# Antibody Fv substitutions against a bacterial DUF433 domain-containing protein

Target, the DUF433 domain-containing protein: MRDKELLERITIDSRVMARKPVIRGTWLTAEYILNLLANGATKEEILEEYKGFTQEDICACILFASKALRKRH

Starting Fv, with heavy (HC) and light (LC) chains each numbered sequentially: VH: QVQLQQSGAELMKPGASVKISCKATGYTFGEFWMEWVKQRPGHGLEWIGEISPRKGFIHYNEKFKGKATFTADKSSNTAYMQLSSLTSEDSAVYYCARDETRRGEYYDYWGQGTSVTVSS VL: DIKMTQSPSSMYASLGERVTITCKASQDISNGLNWFQQKPGKSPKTLIYRTSNLADGVPSRFSGSGSGQDYSLTISSLEYEDMGIYYCLQDYNDDETFGSGTKLEIK

A model of the two together, with the target as the first chain:
């Protein structure tokens, strides 16, 4: 899967500039998911807690953060 | 109906800069990546890079880093490419094109092209 | 950093002929291969995306095939309107690469 295709799982509301990126179809921010991982949550625990989430949604959050770091050189 | 309308032909002097626009209509600008492509006379197509206006990601072909700069203005639904320090090698037709990434159909719509001519 | 080798660079064909144009990638591109047609004086137009998917409005005489490193575009029965330059593009990774093009002329 191309990075661009995985990133389609993350949306930013076009009517509210500078709003936090969210997982498409949810109100959960990419930042929130990353904070769960940073505090020791496993992918399995996150997927059990949030029905409808997939491994790709979690990977999209991680990829989004990685790409955001690169654009800030 | 999706349309990409590019700015008109430019006649430029060496060392100058030029800014090409690509105005999008018929879809939610920013939801789609925008590609930029160069075509020199007698040469093929050459990928310059791409921008995601909403997500703010930009990828440049390494060959064009320092030459091309992408921006986007969501309020006017317009993508821009600036070419700096022009030389005769920059004389070409430049295209913008849109990607439909959800189904993997890249370049599903193309602009009409912008001719840039740099006097020698 | 994927190189695309497109063949032939030019060709002549007669109306009604079956025409095949090929692209070879320097590595496996997992069907991330597209075909474009450019008629004289016009913008390129997408014919085929993801190896074999026909873009909207493209005549069914066009087809794409291949896998791994080897891909082809086929015109089952050449028509006058098919004259132009054909390009492949690999979009497998974030570093996209066009083929050098194939000029198709009617004899």
């Amino acid at each position: 899967m191309r990075d661009k295709e995985l990133l389609e799982r993350i949306t930013i509301d076009s009517r509210v500039m500078a709003r936090k990126p969210v997982i498409r179809g949810t109100w959960l921010t990419a930042e929130y998911i990353l904070n769960l991982l940073a505090n020791g949550a496993t992918k399995e625990e996150i997927l059990e807690e949030y029905k409808g989430f997939t491994q790709e949604d979690i990977c999209a959050c991680i990829l989004f953060a990685s790409k955001a770091l690169r654009k800030r050189h | 109906q999706v349309q990409l309308q590019q700015s008109g032909a430019e006649l430029m002097k060496p060392g100058a800069s030029v800014k090409i626009s690509c105005k999008a209509t018929g879809y939610t600008f920013g939801e789609f990546w925008m590609e930029w492509v160069k075509q020199r006379p007698g040469h093929g197509l050459e990928w310059i890079g791409e921008i995601s206006p909403r997500k703010g990601f930009i990828h440049y072909n390494e060959k064009f880093k320092g030459k091309a700069t992408f921006t986007a203005d969501k309020s006017s639904n317009t993508a821009y490419m600036q070419l700096s320090s022009l030389t005769s090698e920059d004389s070409a037709v430049y295209y913008c094109a849109r990607d439909e990434t959800r189904r993997g159909e890249y370049y599903d719509y193309w602009g009409q092209g912008t001719s840039v001519t740099v006097s020698s | 950093d994927i190189k695309m080798t497109q063949s032939p660079s030019s060709m002549y064909a007669s109306l009604g002929e079956r025409v095949t144009i090929t692209c070879k990638a320097s590595q496996d591109i997992s069907n991330g291969l597209n075909w474009f047609q450019q008629k004289p004086g016009k913008s390129p137009k997408t014919l085929i995306y993801r190896t074999s998917n026909l873009a909207d409005g493209v005549p069914s005489r066009f087809s794409g095939s291949g896998s791994g490193q080897d891909y082809s575009l086929t015109i089952s029965s050449l028509e006058y309107e098919d004259m132009g330059i054909y390009y492949c593009l690999q979009d497998y990774n974030d570093d996209e690469t066009f083929g050098s093009g194939t000029k198709l002329e009617i004899k």

All structures and binding outcomes are predictions from modeled interfaces, not measurements.

## Round 1

HC K55->F, in CDR-H2, is predicted to boost binding. The starting Fv has no reliable docking position, whereas HC F55 settles against target I10, I12 and F64 and hydrogen-bonds to target K71 through its backbone. This greasy patch probably suits an aromatic ring better than a charged lysine. The variant becomes the parent.

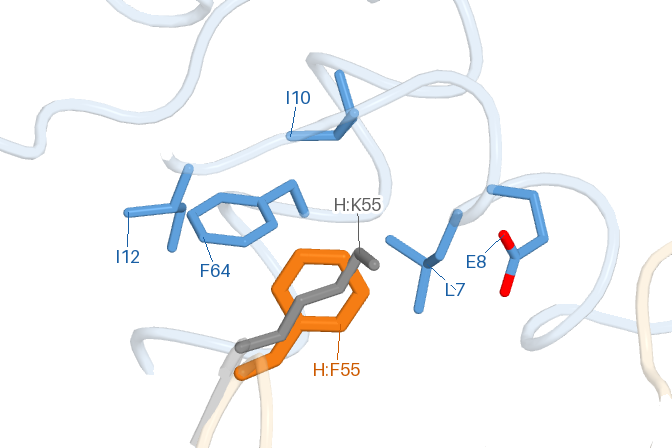
HC K55->F near target I10, I12 and F64, with the old side chain gray, the new one orange and target residues blue. These views use one predicted model apiece and draw its polar contacts as dashes; the description keeps to bonds found in a majority of the models.

## Round 2

With HC R54->E, HC T101->V and LC D94->E, the Fv is more likely to bind, by the model. HC R54 paired with target E8 but sat near the like-charged target R24; glutamate instead hydrogen-bonds to the target I12 backbone. In CDR-H3, HC V101 gives up a hydrogen bond to target E8 but extends its packing to E5. In CDR-L3, LC E94 moves its salt bridge from target K67 to R2 and bonds to the D3 backbone. All three carry forward, their separate contributions unresolved.

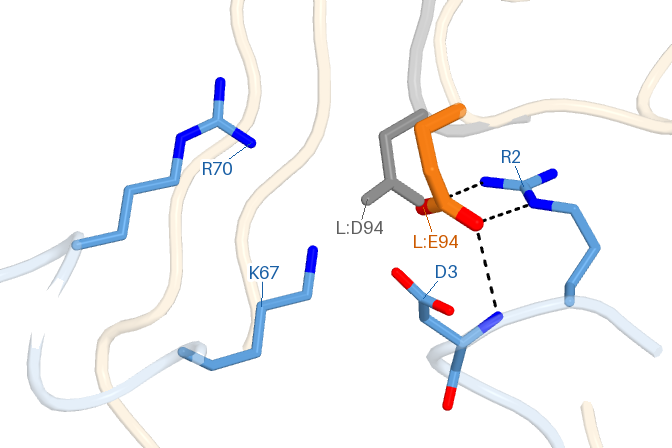
LC D94->E with target R2, D3, K67 and R70.

## Round 3

HC F55->V is predicted to diminish binding. Valine still touches target I12 and F64 but loses I10, and HC F57 loses contact with target A68. The smaller side chain seems to underfill the patch, and the parent stays.

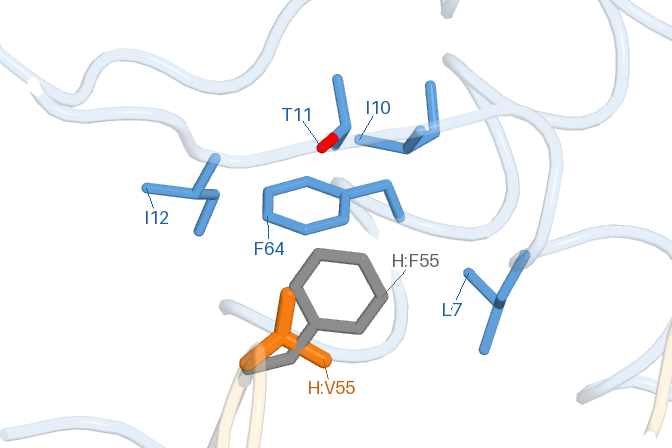
HC F55->V beside target I10, I12 and F64.

## Round 4

Combining HC W33->Q and HC Y106->D leaves the Fv far less likely to bind, by the model, which finds no dependable placement. In the retained parent, both rings lie against target K4, and HC Y106 hydrogen-bonds to target E5. Losing aromatic packing, or putting an acid near that glutamate, could be responsible.

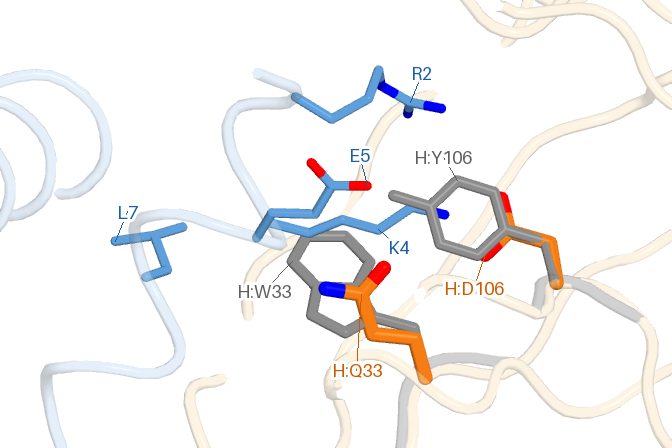
HC Y106->D and HC W33->Q, overlaid on the parent's pose near target K4 and E5.

## Round 5

HC W33->Y, LC R50->S and LC D91->W are together predicted to diminish binding sharply, and no credible complex forms. In the parent, which is kept, HC W33 rests on target K4, LC R50 forms a salt bridge with target E5, and LC D91 makes a backbone hydrogen bond to target R2. Any of these changes could be the cause.

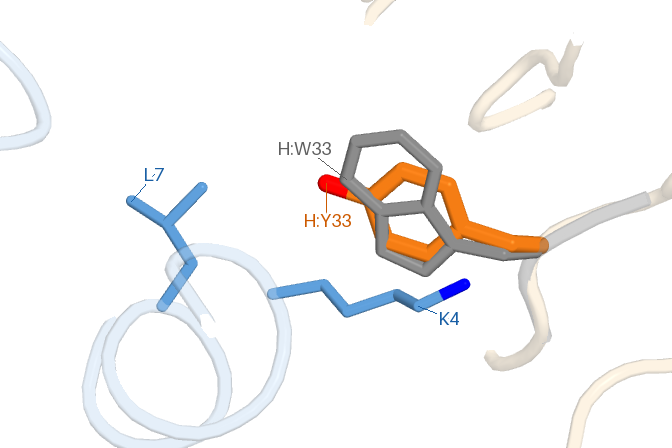
HC W33->Y, overlaid on the parent's pose near target K4 and L7.

## Round 6

Predicted binding is essentially unchanged by HC E54->V and HC G56->Y. Valine replaces the hydrogen bond to target I12 with packing, and tyrosine, like glycine, only grazes target K71. Further away, LC N93 and LC E94 release target R2, the latter pairing with target K67 and R70 instead. These exchanges may cancel out. The parent stands.

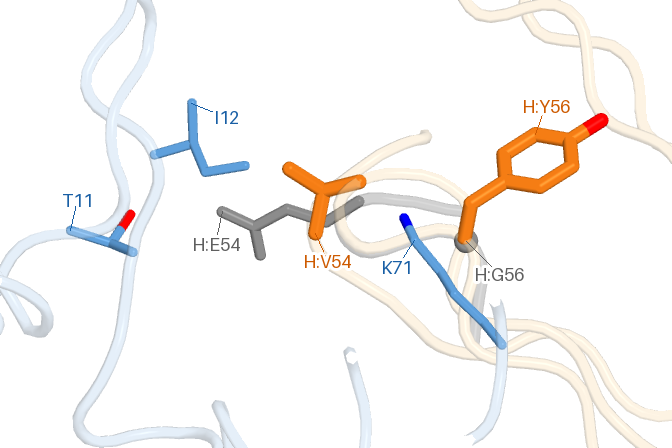
HC E54->V and HC G56->Y with target T11, I12 and K71.

## Round 7

HC E31->K with LC N93->S is predicted to boost binding. In CDR-H1, the glutamate merely brushed target E8, while lysine hydrogen-bonds to target T11 and the I12 backbone. LC S93 preserves the backbone bond to target R2. The new contacts suggest lysine matters more, although neither substitution is tested alone. Both enter the parent.

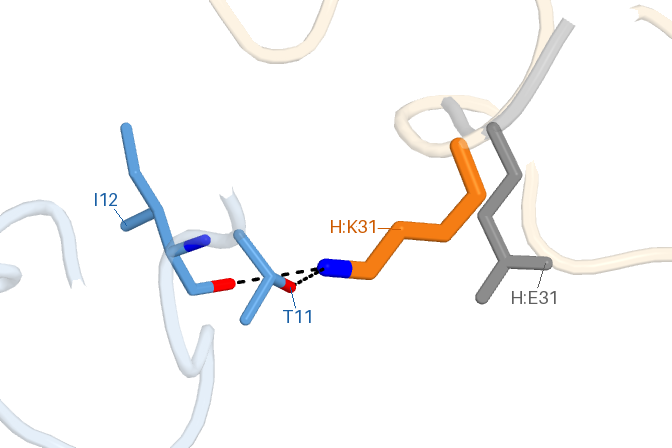
HC E31->K beside target T11 and I12.

## Round 8

An Fv carrying HC Y106->W, LC S93->E and LC E94->R is much less likely to bind, by the model. Tryptophan packs against target E5 but loses tyrosine's hydrogen bond to it, and LC E93 scarcely reaches target R2. LC R94 forfeits the contacts with target R2 and D3 and approaches the positive target R70. Lost polar bonds and repulsion plausibly combine, and the parent is retained.

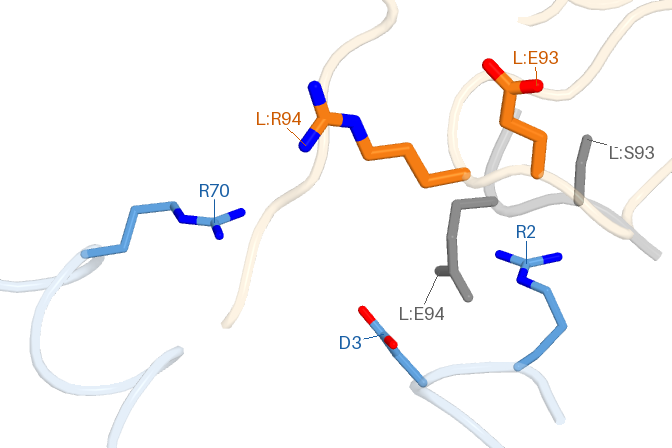
LC E94->R and LC S93->E with target R2, D3 and R70.

## Round 9

A large drop in predicted binding follows HC W33->Y, HC F57->Q and LC E94->R, and docking becomes uncertain. The parent's HC F57 lies across target L7, F64, K67, A68 and K71, a surface that polar glutamine probably suits poorly. The ring against target K4 also shrinks and the acid paired with target R2 disappears, so the cause is unresolved. Nothing carries forward.

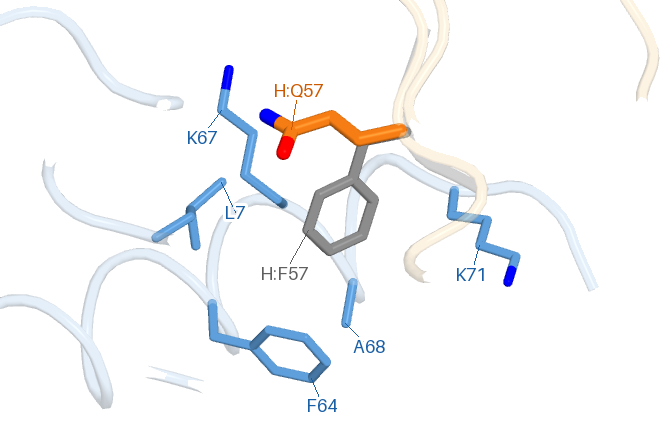
HC F57->Q, overlaid on the parent's pose near target L7, F64, K67, A68 and K71.

## Round 10

HC W33->F plus LC D91->N makes binding less likely, by the model. Packing on target K4 and the backbone bond to target R2 both persist, so the contacts do not explain the decline. A smaller ring or the lost negative charge might matter. The parent remains.

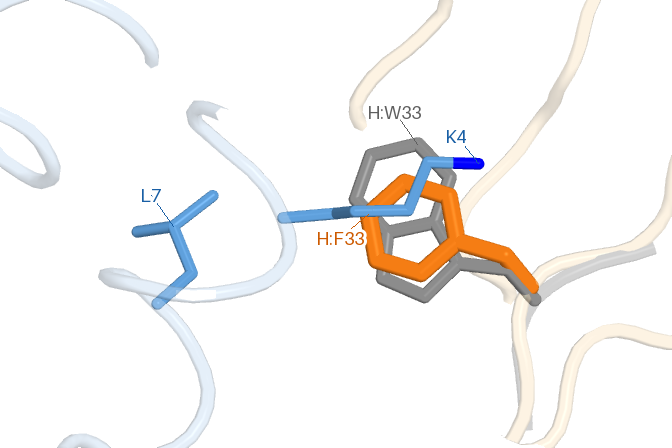
HC W33->F beside target K4 and L7.

## Round 11

Together, HC E50->Q, HC V101->H and LC D91->W are predicted to diminish binding greatly, leaving no trustworthy pose. Glutamine cannot reproduce HC E50's salt bridges to target R2 and K4. The bulkier rings may also crowd the places where HC V101 meets target K4, E5 and E8 and LC D91 meets target R2. The set is dropped.

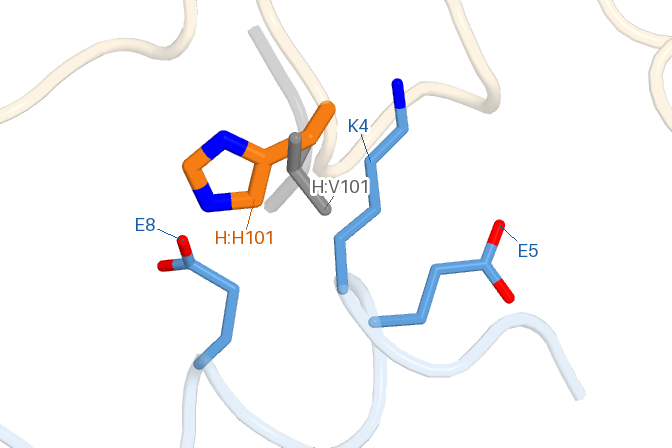
HC V101->H, overlaid on the parent's pose near target K4, E5 and E8.

## Round 12

The model rates an Fv with HC F55->L and LC S93->E as less likely to bind. Leucine keeps the hydrophobic contacts but loses the backbone bond to target K71. LC E93 no longer bonds to target R2, and LC E94 shifts from target R2 to K67. Either site could account for the decline, and the parent is kept.

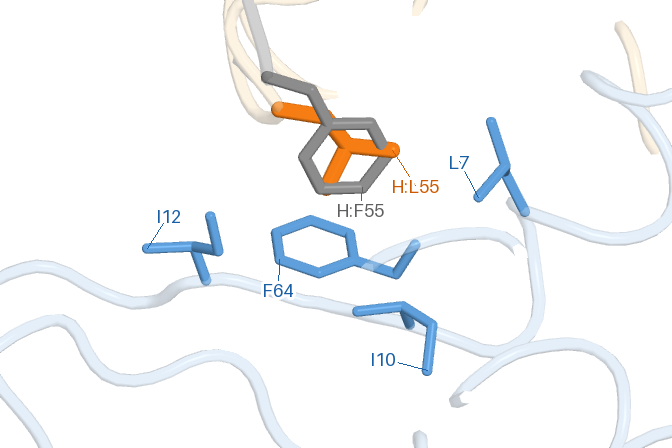
HC F55->L beside target I10, I12 and F64.

## Round 13

On its own, HC F57->L is predicted to diminish binding. Leucine retains target K67 and K71 but loses L7, F64 and A68. HC F55 picks up target L7, while HC E50 stops packing against target K4. Hydrophobicity alone appears insufficient without the ring's breadth, so phenylalanine stays.

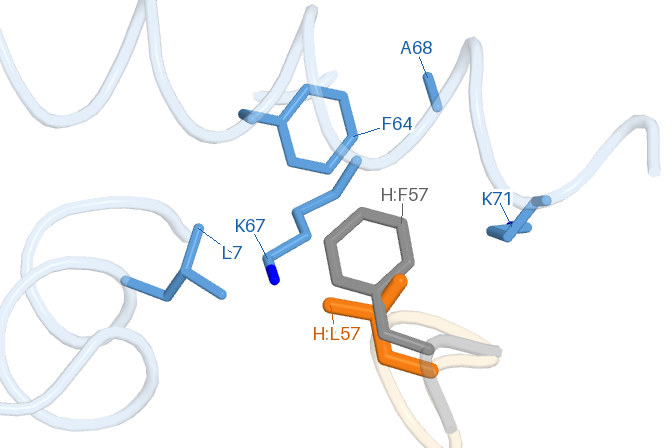
HC F57->L with target L7, F64, K67, A68 and K71.

## Round 14

HC K31->F, HC F55->Y and LC Y92->F make the Fv far less likely to bind, by the model. HC F31 loses the hydrogen bonds to target T11 and I12. HC Y55 trades packing on target I10 for a bond to its backbone, while HC E54 loses its bond to target I12 and HC F57 leaves target A68 and K71. LC position 92 stays marginal, suggesting that the HC changes dominate. None is adopted.

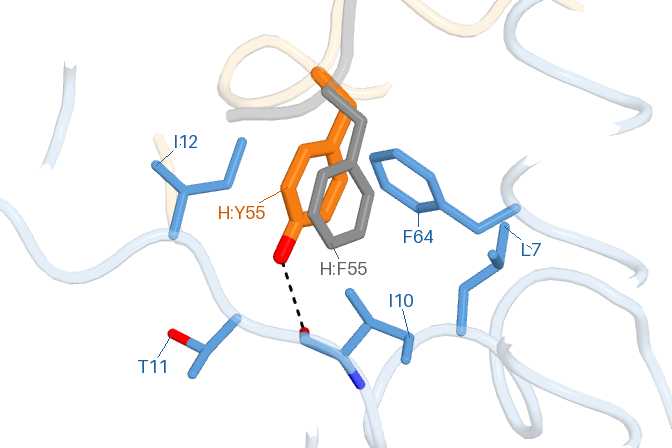
HC F55->Y beside target I10, I12 and F64.

## Round 15

Reverting with HC V101->T and LC E94->D is predicted to diminish binding. Threonine regains its hydrogen bond to target E8 but loses packing on E5. The shorter aspartate forms salt bridges with target R2 and K67, yet loses the packing on R2 and D3 and the bond to D3's backbone. Close fit may count for more than these added polar contacts. The parent stays.

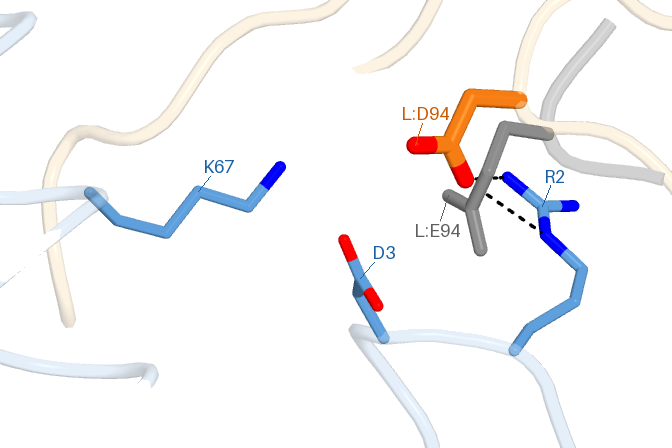
LC E94->D with target R2, D3 and K67.

## Final design and target preferences

The best design is the round 7 Fv: VH: QVQLQQSGAELMKPGASVKISCKATGYTFGKFWMEWVKQRPGHGLEWIGEISPEFGFIHYNEKFKGKATFTADKSSNTAYMQLSSLTSEDSAVYYCARDEVRRGEYYDYWGQGTSVTVSS VL: DIKMTQSPSSMYASLGERVTITCKASQDISNGLNWFQQKPGKSPKTLIYRTSNLADGVPSRFSGSGSGQDYSLTISSLEYEDMGIYYCLQDYSEDETFGSGTKLEIK

It carries HC E31->K, R54->E, K55->F and T101->V with LC N93->S and D94->E. By the model, it is far more likely to bind than the starting Fv, with a moderately confident interface.

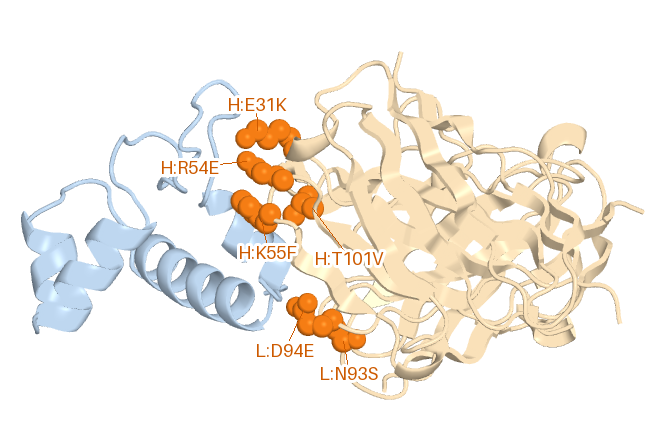
The whole final complex, with the target pale blue, the Fv pale orange and side chains that differ from the start as orange spheres.

The predictions favor phenylalanines at HC 55 and 57 over the hydrophobic surface formed by target L7, I10, I12, F64 and A68. Around target R2 and K4, they favor a cluster of acids (HC E35, E50 and D99; LC E94 and E96), with HC W33, V101 and Y106 packed against target K4. Hydrogen bonds from HC K31 to target T11 and I12, and from LC D91 and S93 to target R2, complete the interface. HC 54 and 56 appear more tolerant.

The clearest changes to avoid are smaller aliphatic side chains at HC 55 or 57. Replacing HC W33 or LC D91, or placing glutamate at LC 93 or arginine at LC 94, also accompanies weaker predicted binding, though only in combination with other substitutions.